The target is an acyl carrier protein from Lysinibacillus: MDNNIYEKILNILQEIRPDINFTSSEGLISNEILDSFDVITIISLIMEEFLIKIDVDDITPEYFDSVTNIVTLVQKNINHG

The starting antibody Fv is: VH: QVQLVQSGAEVKKPGASVKVSCKASGYTFTLYDISWVRQAPGQGLEWMGWIDPDDGETSYNQKLQGRVTMTTDTSTSTAYMELRSLRSDDTAVYYCARLPFHRSSPEDYWGQGTLVTVSS VL: DIVMTQSPDSLAVSLGERATINCKSSQSLIFENFGLNYLTWYQQKPGQPPKLLIYWASFRASGVPDRFSGSGSGTDFTLTISSLQAEDVAVYYCQSFLNSRLTFGQGTKLEIK

The predicted pose of the binder on its target:
Amino acid sequence: MDNNIYEKILNILQEIRPDINFTSSEGLISNEILDSFDVITIISLIMEEFLIKIDVDDITPEYFDSVTNIVTLVQKNINHG
Amino acid sequence: QVQLVQSGAEVKKPGASVKVSCKASGYTFTLYDISWVRQAPGQGLEWMGWIDPDDGETSYNQKLQGRVTMTTDTSTSTAYMELRSLRSDDTAVYYCARLPFHRSSPEDYWGQGTLVTVSS
Amino acid sequence: DIVMTQSPDSLAVSLGERATINCKSSQSLIFENFGLNYLTWYQQKPGQPPKLLIYWASFRASGVPDRFSGSGSGTDFTLTISSLQAEDVAVYYCQSFLNSRLTFGQGTKLEIK
């Protein structure tokens, strides 16, 4: 399904926070691994990478709490966009 | 390289309609909503509404609802704002602007403005 | 509807001095997520369209000089120009983008003293 999307998102996250192993991390928001500045940067790079619109109200801690959830957000917007 | 180029100035009589165009270039037109904002001479900015070029969804300022229609033509990457039943207090510069987030966003790029003068 | 109120309506500041413009929202602009504030600042120079300065209350847009900063949260926000320059003469607008609507403040005119 989404190894290409997953890998692109992983690359984006690793660019922003090279100090974090995102392949083994959970609770990116709930465990305070990412801060709000990280999230804003991630959103900008995702929109540019995938050429998608993101609804302002979908910018939620739940969507950004794991790589898998970020993939879900991207997939939602690719399929509707 | 993002550019929004608007149609030229208009002079209208009360009761007429005006349709301002906004041609977008330098980005994928359907991926960004378009906002319309007006500014009466010597006054502040007034948001009129936004349109999603992908599906035609709109949100209008309640004060203008019933007189304003926003449309797009994706084949020409052009947004339109039509204001009907013009009054003298509709004299303003009309701007289009791009919205990076869906349904509501800061306006990141603005058109040059279109002066619409309504006089008897 | 959200009401955005700026203060002062106008101010004059000497070159090199600090200028401060305030913006108050009739309701909180924090969405439940991340503590991000749905607040934008624009600069409009005479005869020009508005230009994006600050978004999410505190993030400078690309190309905006470091002397511009945004602060505040909830209902009270501030735009600060740390060392006023001649090209900063403009009208400044705050704007809410909460609830799928864009609402501008009335604007603040900044002049050289």
């Amino acid at each position: 399904m989404d190894n290409n999307i997953y890998e692109k998102i992983l690359n984006i996250l690793q660019e922003i926070r090279p100090d974090i192993n995102f392949t083994s991390s959970e609770g990116l928001i709930s465990n305070e691994i990412l801060d709000s500045f990280d999230v804003i940067t991630i959103i900008s790079l995702i929109m540019e990478e995938f050429l998608i619109k993101i609804d302002v109200d979908d910018i939620t801690p739940e969507y950004f709490d794991s790589v898998t959830n970020i993939v879900t957000l991207v997939q939602k917007n690719i399929n509707h966009g | 390289q993002v550019q929004l180029v608007q149609s030229g100035a208009e002079v209208k009589k009360p009761g007429a309609s005006v349709k301002v165009s906004c041609k977008a270039s330098g980005y994928t037109f359907t991926l960004y909503d378009i906002s319309w904002v007006r500014q009466a001479p010597g006054q502040g900015l007034e948001w009129m509404g936004w349109i999603d070029p992908d599906d035609g969804e709109t949100s209008y300022n309640q004060k203008l609802q019933g007189r304003v229609t926003m449309t797009t033509d994706t084949s020409t990457s052009t947004a339109y704002m039509e204001l009907r039943s013009l009054r003298s207090d509709d004299t303003a510069v009309y701007y289009c602007a791009r919205l990076p987030f869906h349904r509501s966003s800061p306006e990141d790029y603005w058109g040059q403005g279109t002066l619409v003068t309504v006089s008897s | 509807d959200i009401v955005m109120t700026q203060s002062p309506d106008s101010l004059a500041v000497s070159l090199g001095e600090r200028a401060t413009i305030n913006c108050k929202s009739s309701q909180s602009l924090i969405f439940e997520n991340f503590g991000l504030n749905y607040l934008t600042w624009y600069q409009q120079k005479p005869g020009q369209p508005p230009k994006l300065l600050i978004y999410w209350a505190s993030f400078r847009a690309s190309g905006v000089p470091d002397r511009f900063s945004g602060s505040g949260s909830g209902t009270d926000f501030t735009l600060t120009i740390s060392s006023l320059q001649a090209e900063d003469v403009a009208v400044y607008y705050c704007q809410s983008f909460l609830n799928s609507r864009l609402t501008f403040g009335q604007g603040t005119k900044l002049e050289i003293k």

The site has two parts. VH meets the target's Leu51–Val56 stretch, where VH Asp33 and VH Asp52 form salt bridges with Lys53. VL covers a largely hydrophobic surface around Phe37, Ile40, Ile59 and Pro61. Numbering is sequential along each chain, and residues without a VH or VL label belong to the target. All structures and binding changes here are computed, with no measurement behind them. Each mutant is built on the best design so far, called the reference.

Predicted affinity for VH Y32I/P100Y with VL N33T/L36F is severely compromised. In the reference, VL Asn33 hydrogen-bonds to the Ile59 backbone and VL Leu36 rests on Ser36 and Ile40, while both VH residues are marginal. The VL substitutions are likelier culprits, but the mutant has no reliable pose to inspect.

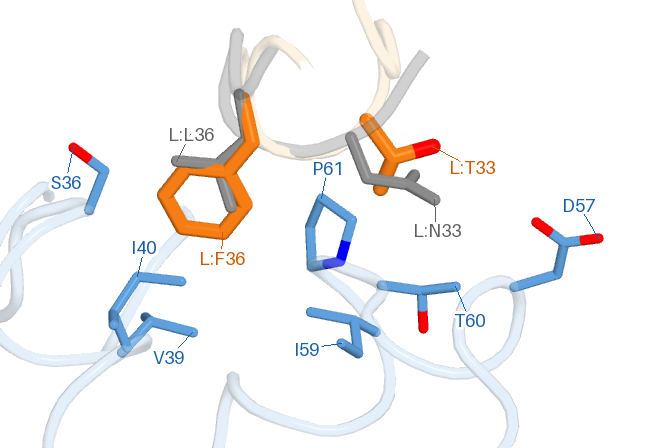
VL N33T/L36F near Ser36, Ile40, Ile59 and Pro61, with old side chains gray, new ones orange and target residues blue. In every panel, a dashed line is a polar contact in that particular model; the description keeps to bonds found in a majority of the models.

The model suggests that VH L31S/D33Y with VL F34D/F97M leaves affinity much lower. No convincing complex emerges. VL Phe34 normally nestles among Ile29, Val39, Ile59, Thr60, Pro61 and Phe64, where burying a carboxylate should be costly. Removing one of Lys53's acidic partners may hurt too.

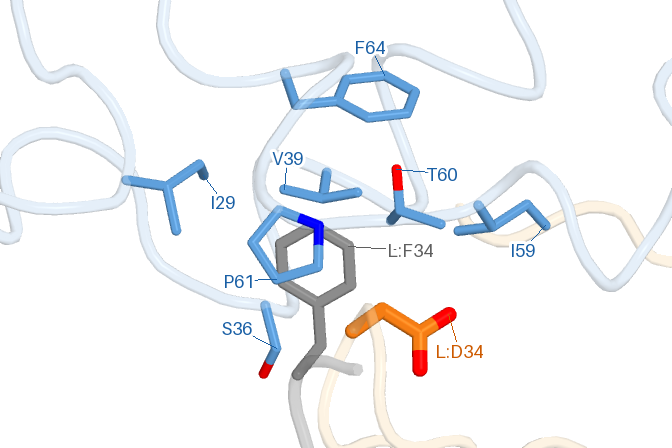
VL F34D among Ile29, Val39, Ile59, Pro61 and Phe64.

Binding under VH F101V with VL L102W is predicted to improve, making this the new reference. The contacts don't explain why. VH Phe101 lies against Met47 and Val56, whereas neither new side chain holds a steady contact. The VH Asp33 salt bridge and the packing of VH His102 against Asp55 also disappear.

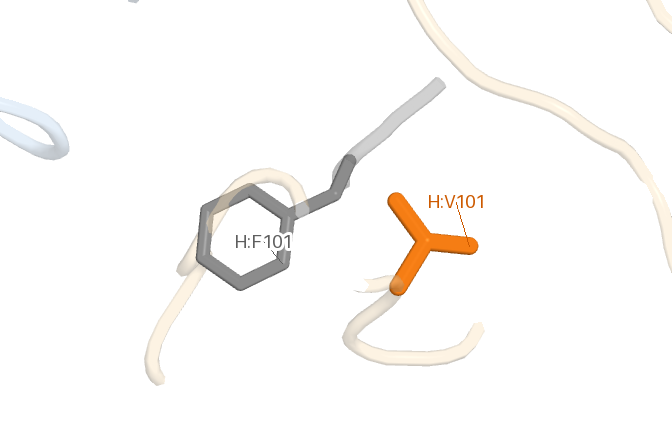
VH F101V, with the old binder laid onto the new pose.

The VL F59N/A61K mutant is expected to bind less strongly than the reference. VL Phe59 covers Ser36, Phe37 and Ile40, but asparagine only grazes Phe37. VL position 61 makes no lasting contact either way, so lost hydrophobic coverage is the simplest reading.

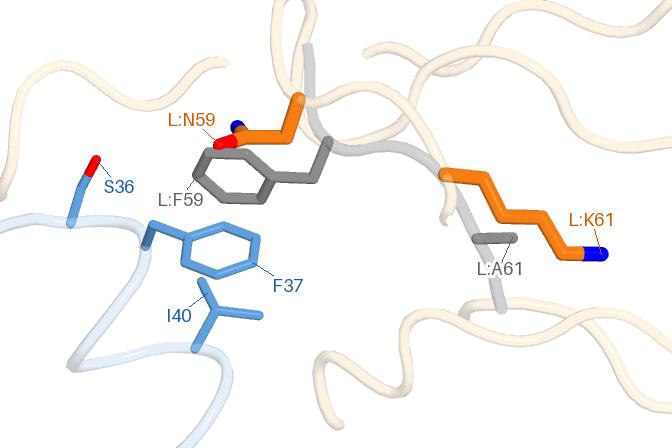
VL F59N/A61K with Ser36, Phe37 and Ile40.

Computed affinity for VH H102R/P106A with VL L36M/F59N falls sharply, and the pose is uncertain. Besides removing the same VL ring, this mutant alters VL Leu36 on Ile40, VH Pro106 on Ser44 and VH His102 at the edge of Val56. Several losses may be adding up.

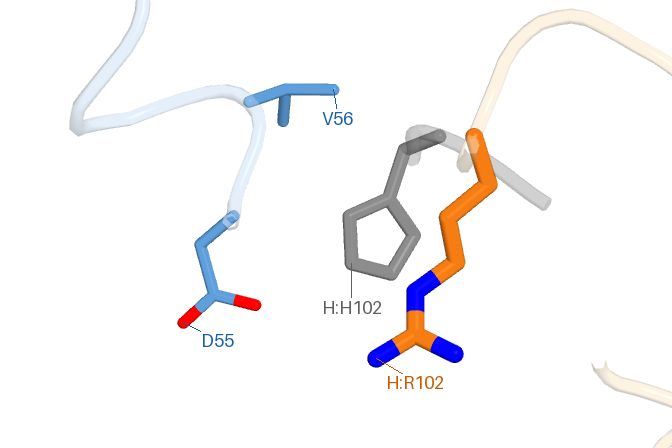
VH H102R beside Asp55 and Val56.

The model puts affinity higher with VH T30E and VL Y38F, and both carry forward. VH Glu30 keeps threonine's backbone hydrogen bond to Lys53. VL Phe38 settles against Val56, where tyrosine has no steady contact, perhaps because a ring without a hydroxyl better suits that nonpolar neighbor. Elsewhere, VH His102 gains a hydrogen bond to the Ile54 backbone and VL Phe34 loses contact with Ser36.

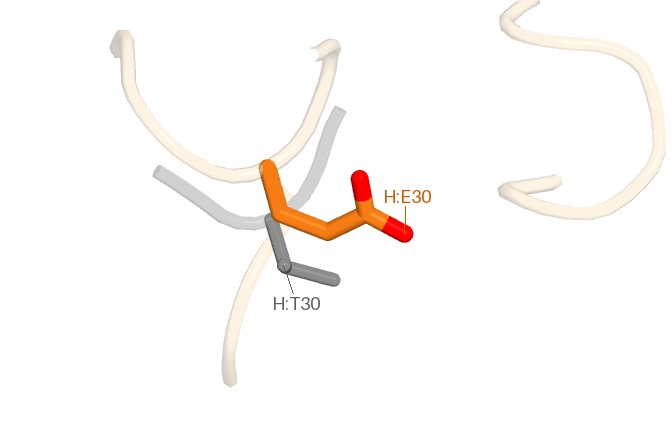
Close-up of VH T30E.

Modelled binding under VH L31N/Y32F is badly impaired. VH Leu31 lies against Leu51 and Ile52, and asparagine trades that packing for a hydrogen bond to the Leu51 backbone, apparently a poor exchange. Either ring at VH position 32 only skims the target.

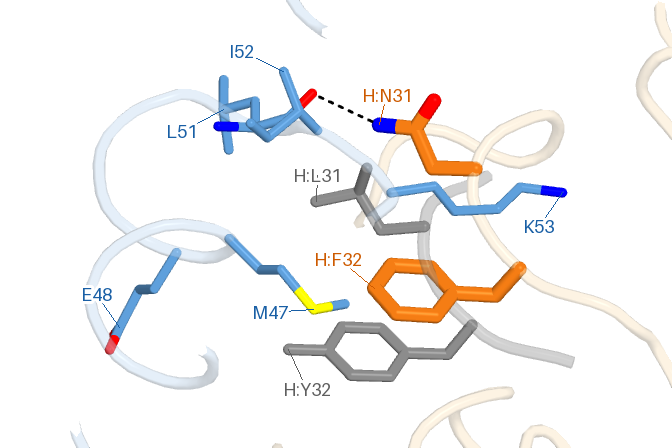
VH L31N/Y32F near Met47, Leu51, Ile52 and Lys53.

The VL L36A/F59L mutant is predicted to bind far less strongly than the reference, with no dependable pose. Both original side chains cover Ser36 and Ile40. Their replacements are hydrophobic but smaller, suggesting that size and shape matter on this helix.

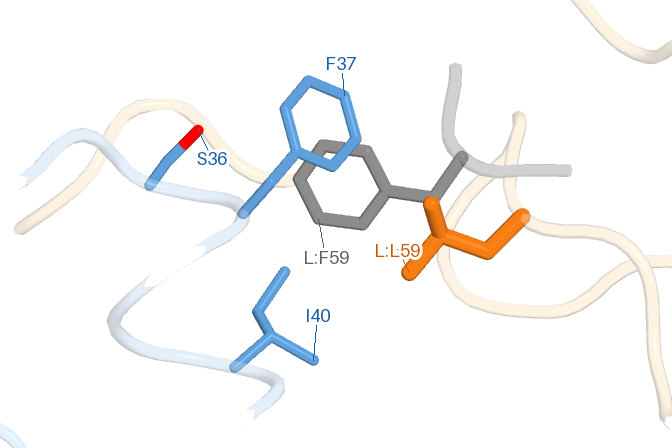
VL F59L beside Ser36, Phe37 and Ile40.

Expected affinity for VL F34Y/F59Y is heavily compromised, and the Fv cannot be placed reliably. Each ring gains only a hydroxyl. At least one of their hydrophobic surroundings, around Ile29 and Val39 or around Phe37 and Ile40, probably lacks room or a polar partner for it.

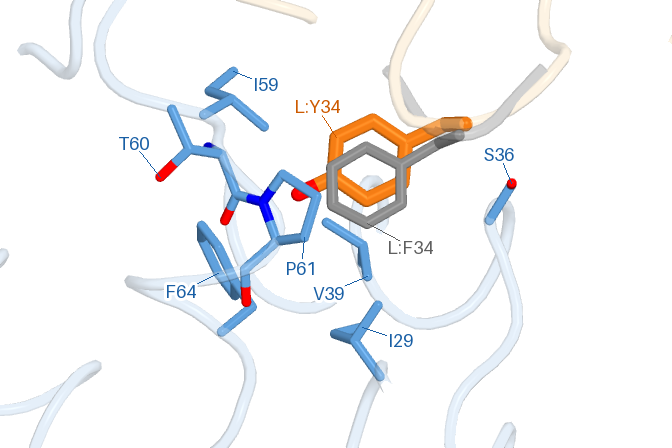
VL F34Y among Ile29, Val39, Ile59, Pro61 and Phe64.

The model suggests that VH V101M with VL F31S lowers affinity greatly. VH Val101 has no steady contact, while VL Phe31 covers Val56 and Ile59, which serine could hardly do. That loss is a plausible cause, though no trustworthy pose confirms it.

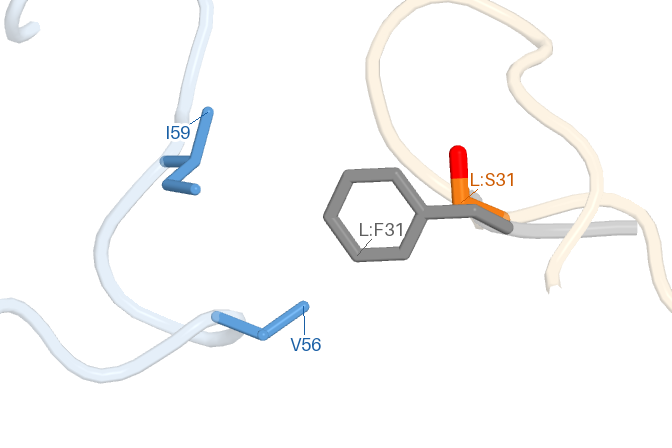
VL F31S beside Val56 and Ile59.

Binding under VH E30M with VL F38L is computed to be much weaker, and the pose is unresolved. The backbone bond from VH Glu30 to Lys53 need not depend on the side chain. Losing negative charge near that lysine, or the VL ring on Val56, could matter more.

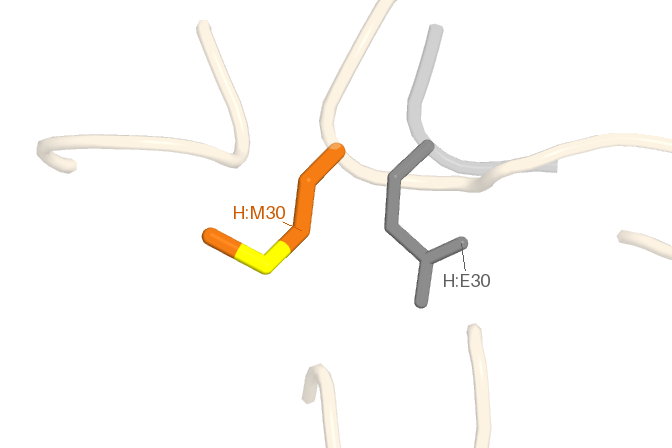
Close-up of VH E30M.

The VL F34H/L36S mutant is expected to bind far more weakly than the reference. Two hydrophobic residues covering the surface around Val39, Ile40 and Pro61 become polar, and the Fv docks differently: VL His34 meets Asn4 and VL Ser36 brushes Asp2. The original pair seems to help locate the antibody on its site.

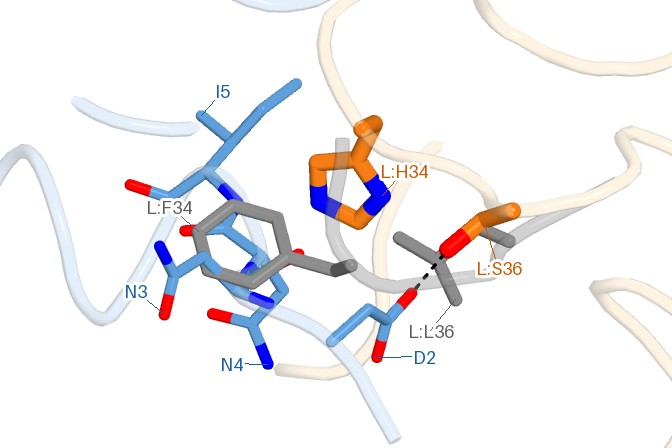
VL F34H/L36S near Asp2, Asn3, Asn4 and Ile5, with the old binder laid onto the new pose.

Predicted affinity for VH S105W with VL F31L drops steeply. Like the serine it replaces, the tryptophan only skims the target, while VL Leu31 keeps Ile59 but gives up Val56. Hydrogen bonds to the Ile54 and Ile59 backbones also vanish, so the added bulk appears to repay none of the losses.

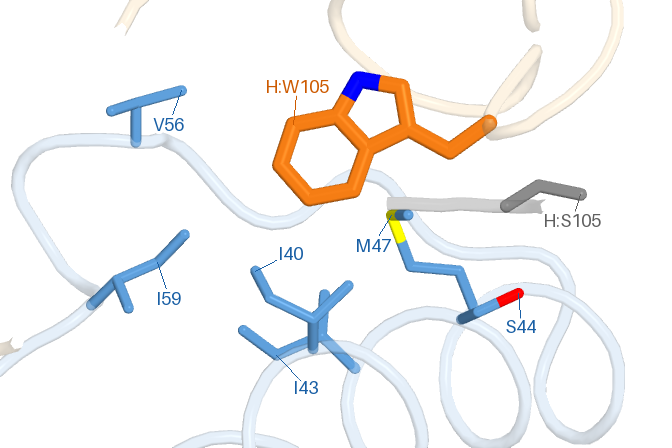
VH S105W near Ile40, Ile43, Ser44 and Met47.

The model leaves affinity lower with VH V101F/H102R. The restored phenylalanine finds no steady contact. VH His102 bonds to the Ile54 backbone and leans on Val56, whereas arginine merely brushes both. A new salt bridge from VH Asp54 to Lys53 apparently fails to compensate.

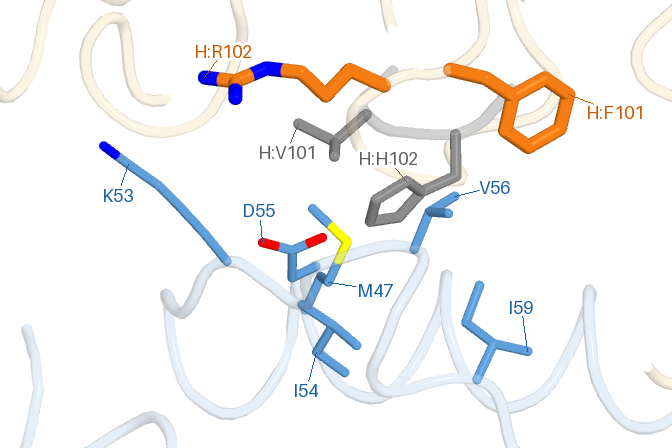
VH V101F/H102R near Met47, Lys53, Ile54 and Val56.

Modelled binding under VH Y32R/S105R with VL N33D/Y55F is severely impaired, without a credible pose. Three of these positions touch the target only lightly. The fourth, VL Asn33, bonds to the Ile59 backbone, and aspartate cannot donate a side-chain hydrogen bond as asparagine can. The bulky arginines may also interfere.

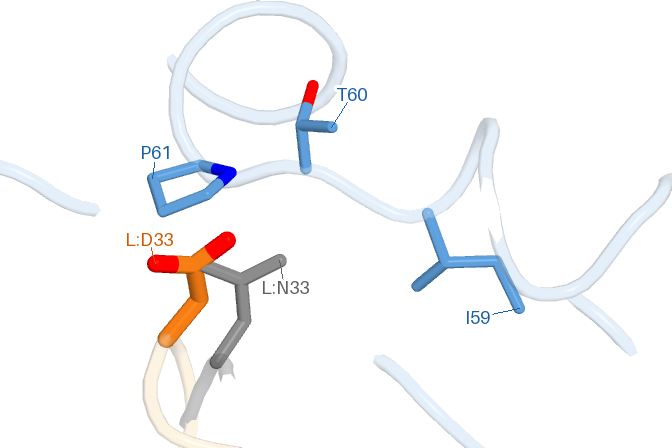
VL N33D beside Ile59, Thr60 and Pro61.

The mutant combining VH L31E/L99Q/R103W with VL F97Y is predicted to bind more strongly and becomes the reference. VH Arg103 only grazes Ile40, but tryptophan spreads over Asp55, Val56 and Ile59 and bonds to the Ile54 backbone. VH Glu31 retains the Leu51 packing and bonds to the Ile52 backbone, perhaps because it is long enough to do both, unlike asparagine. VH Gln99 and VL Tyr97 make no steady contact. Meanwhile, VH Val101 reaches Met47, VH His102 loses its Ile54 bond and VL Phe38 leaves Val56. The tryptophan is an appealing explanation, but no mutant isolates it.

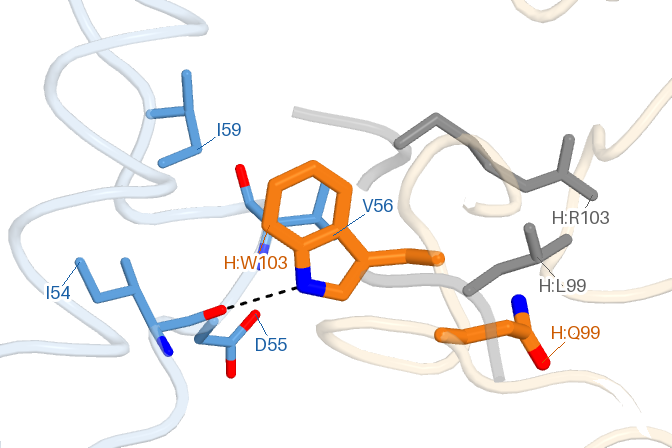
VH L99Q/R103W with Ile54, Asp55, Val56 and Ile59.

Computed affinity for VL N33G/F59V is greatly reduced. Glycine gives up the Ile59 hydrogen bond and most of the Pro61 contact, and valine reaches only Phe37. VL Phe34 gains Ser36 at the expense of Ile29, and VL Leu36 picks up Phe37, seemingly too little to repair the interface.

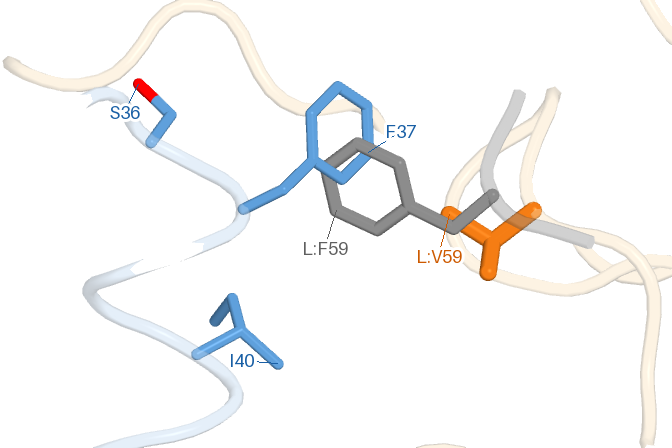
VL F59V beside Ser36, Phe37 and Ile40.

The model suggests that VH E30Y with VL W56V leaves affinity far lower, with no reliable pose. Valine probably cannot cover Ile40 as VL Trp56 does, and tyrosine removes the charge from a residue whose backbone bonds to Lys53. Either could contribute.

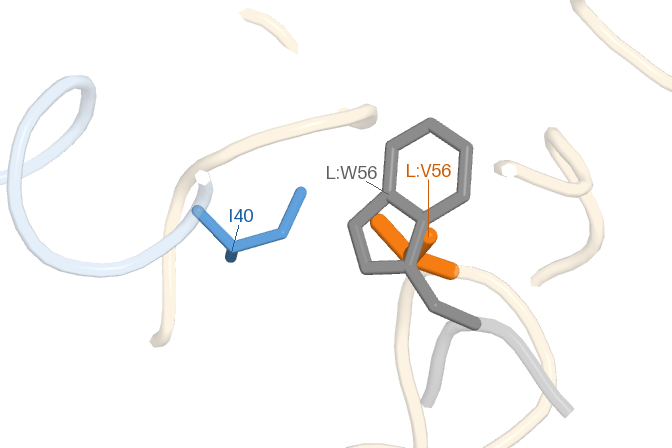
VL W56V beside Ile40.

The best design carries VH T30E/L31E/L99Q/F101V/R103W and VL Y38F/F97Y/L102W. It has a confidently modelled interface and is predicted to bind far better than the starting Fv.

Its sequence is: VH: QVQLVQSGAEVKKPGASVKVSCKASGYTFEEYDISWVRQAPGQGLEWMGWIDPDDGETSYNQKLQGRVTMTTDTSTSTAYMELRSLRSDDTAVYYCARQPVHWSSPEDYWGQGTLVTVSS VL: DIVMTQSPDSLAVSLGERATINCKSSQSLIFENFGLNFLTWYQQKPGQPPKLLIYWASFRASGVPDRFSGSGSGTDFTLTISSLQAEDVAVYYCQSYLNSRWTFGQGTKLEIK

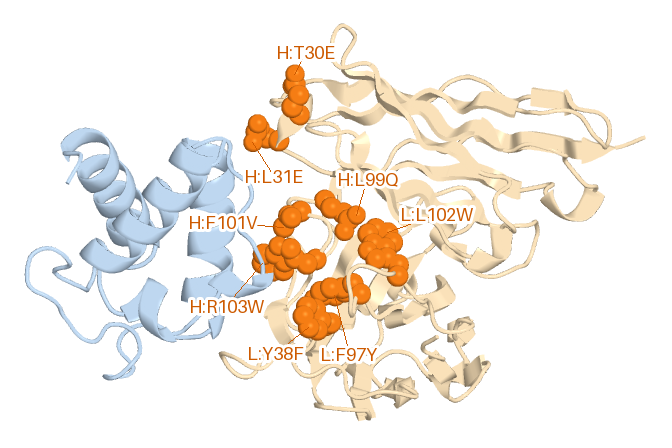
The whole final complex, with the target pale blue, the binder pale orange and side chains that differ from the start as orange spheres.

For this target, the predictions favor a closely fitted hydrophobic VL surface: VL Phe34 between Ile29, Val39 and Pro61, VL Phe31 over Val56 and Ile59, and VL Leu36, VL Trp56 and VL Phe59 around Ile40. They also favor side chains that pack while hydrogen-bonding to exposed target backbone, as VL Asn33 does at Ile59, VH Trp103 at Ile54 and VH Glu31 at Ile52. Lys53 is met by the acids VH Asp33 and VH Asp52 and the backbone of VH Glu30.

They disfavor shrinking the hydrophobic VL residues, making them polar (even Phe to Tyr), replacing VL Asn33, or giving up the packing on Leu51. Since every mutant combines substitutions, these patterns are better supported than the contribution of any single residue.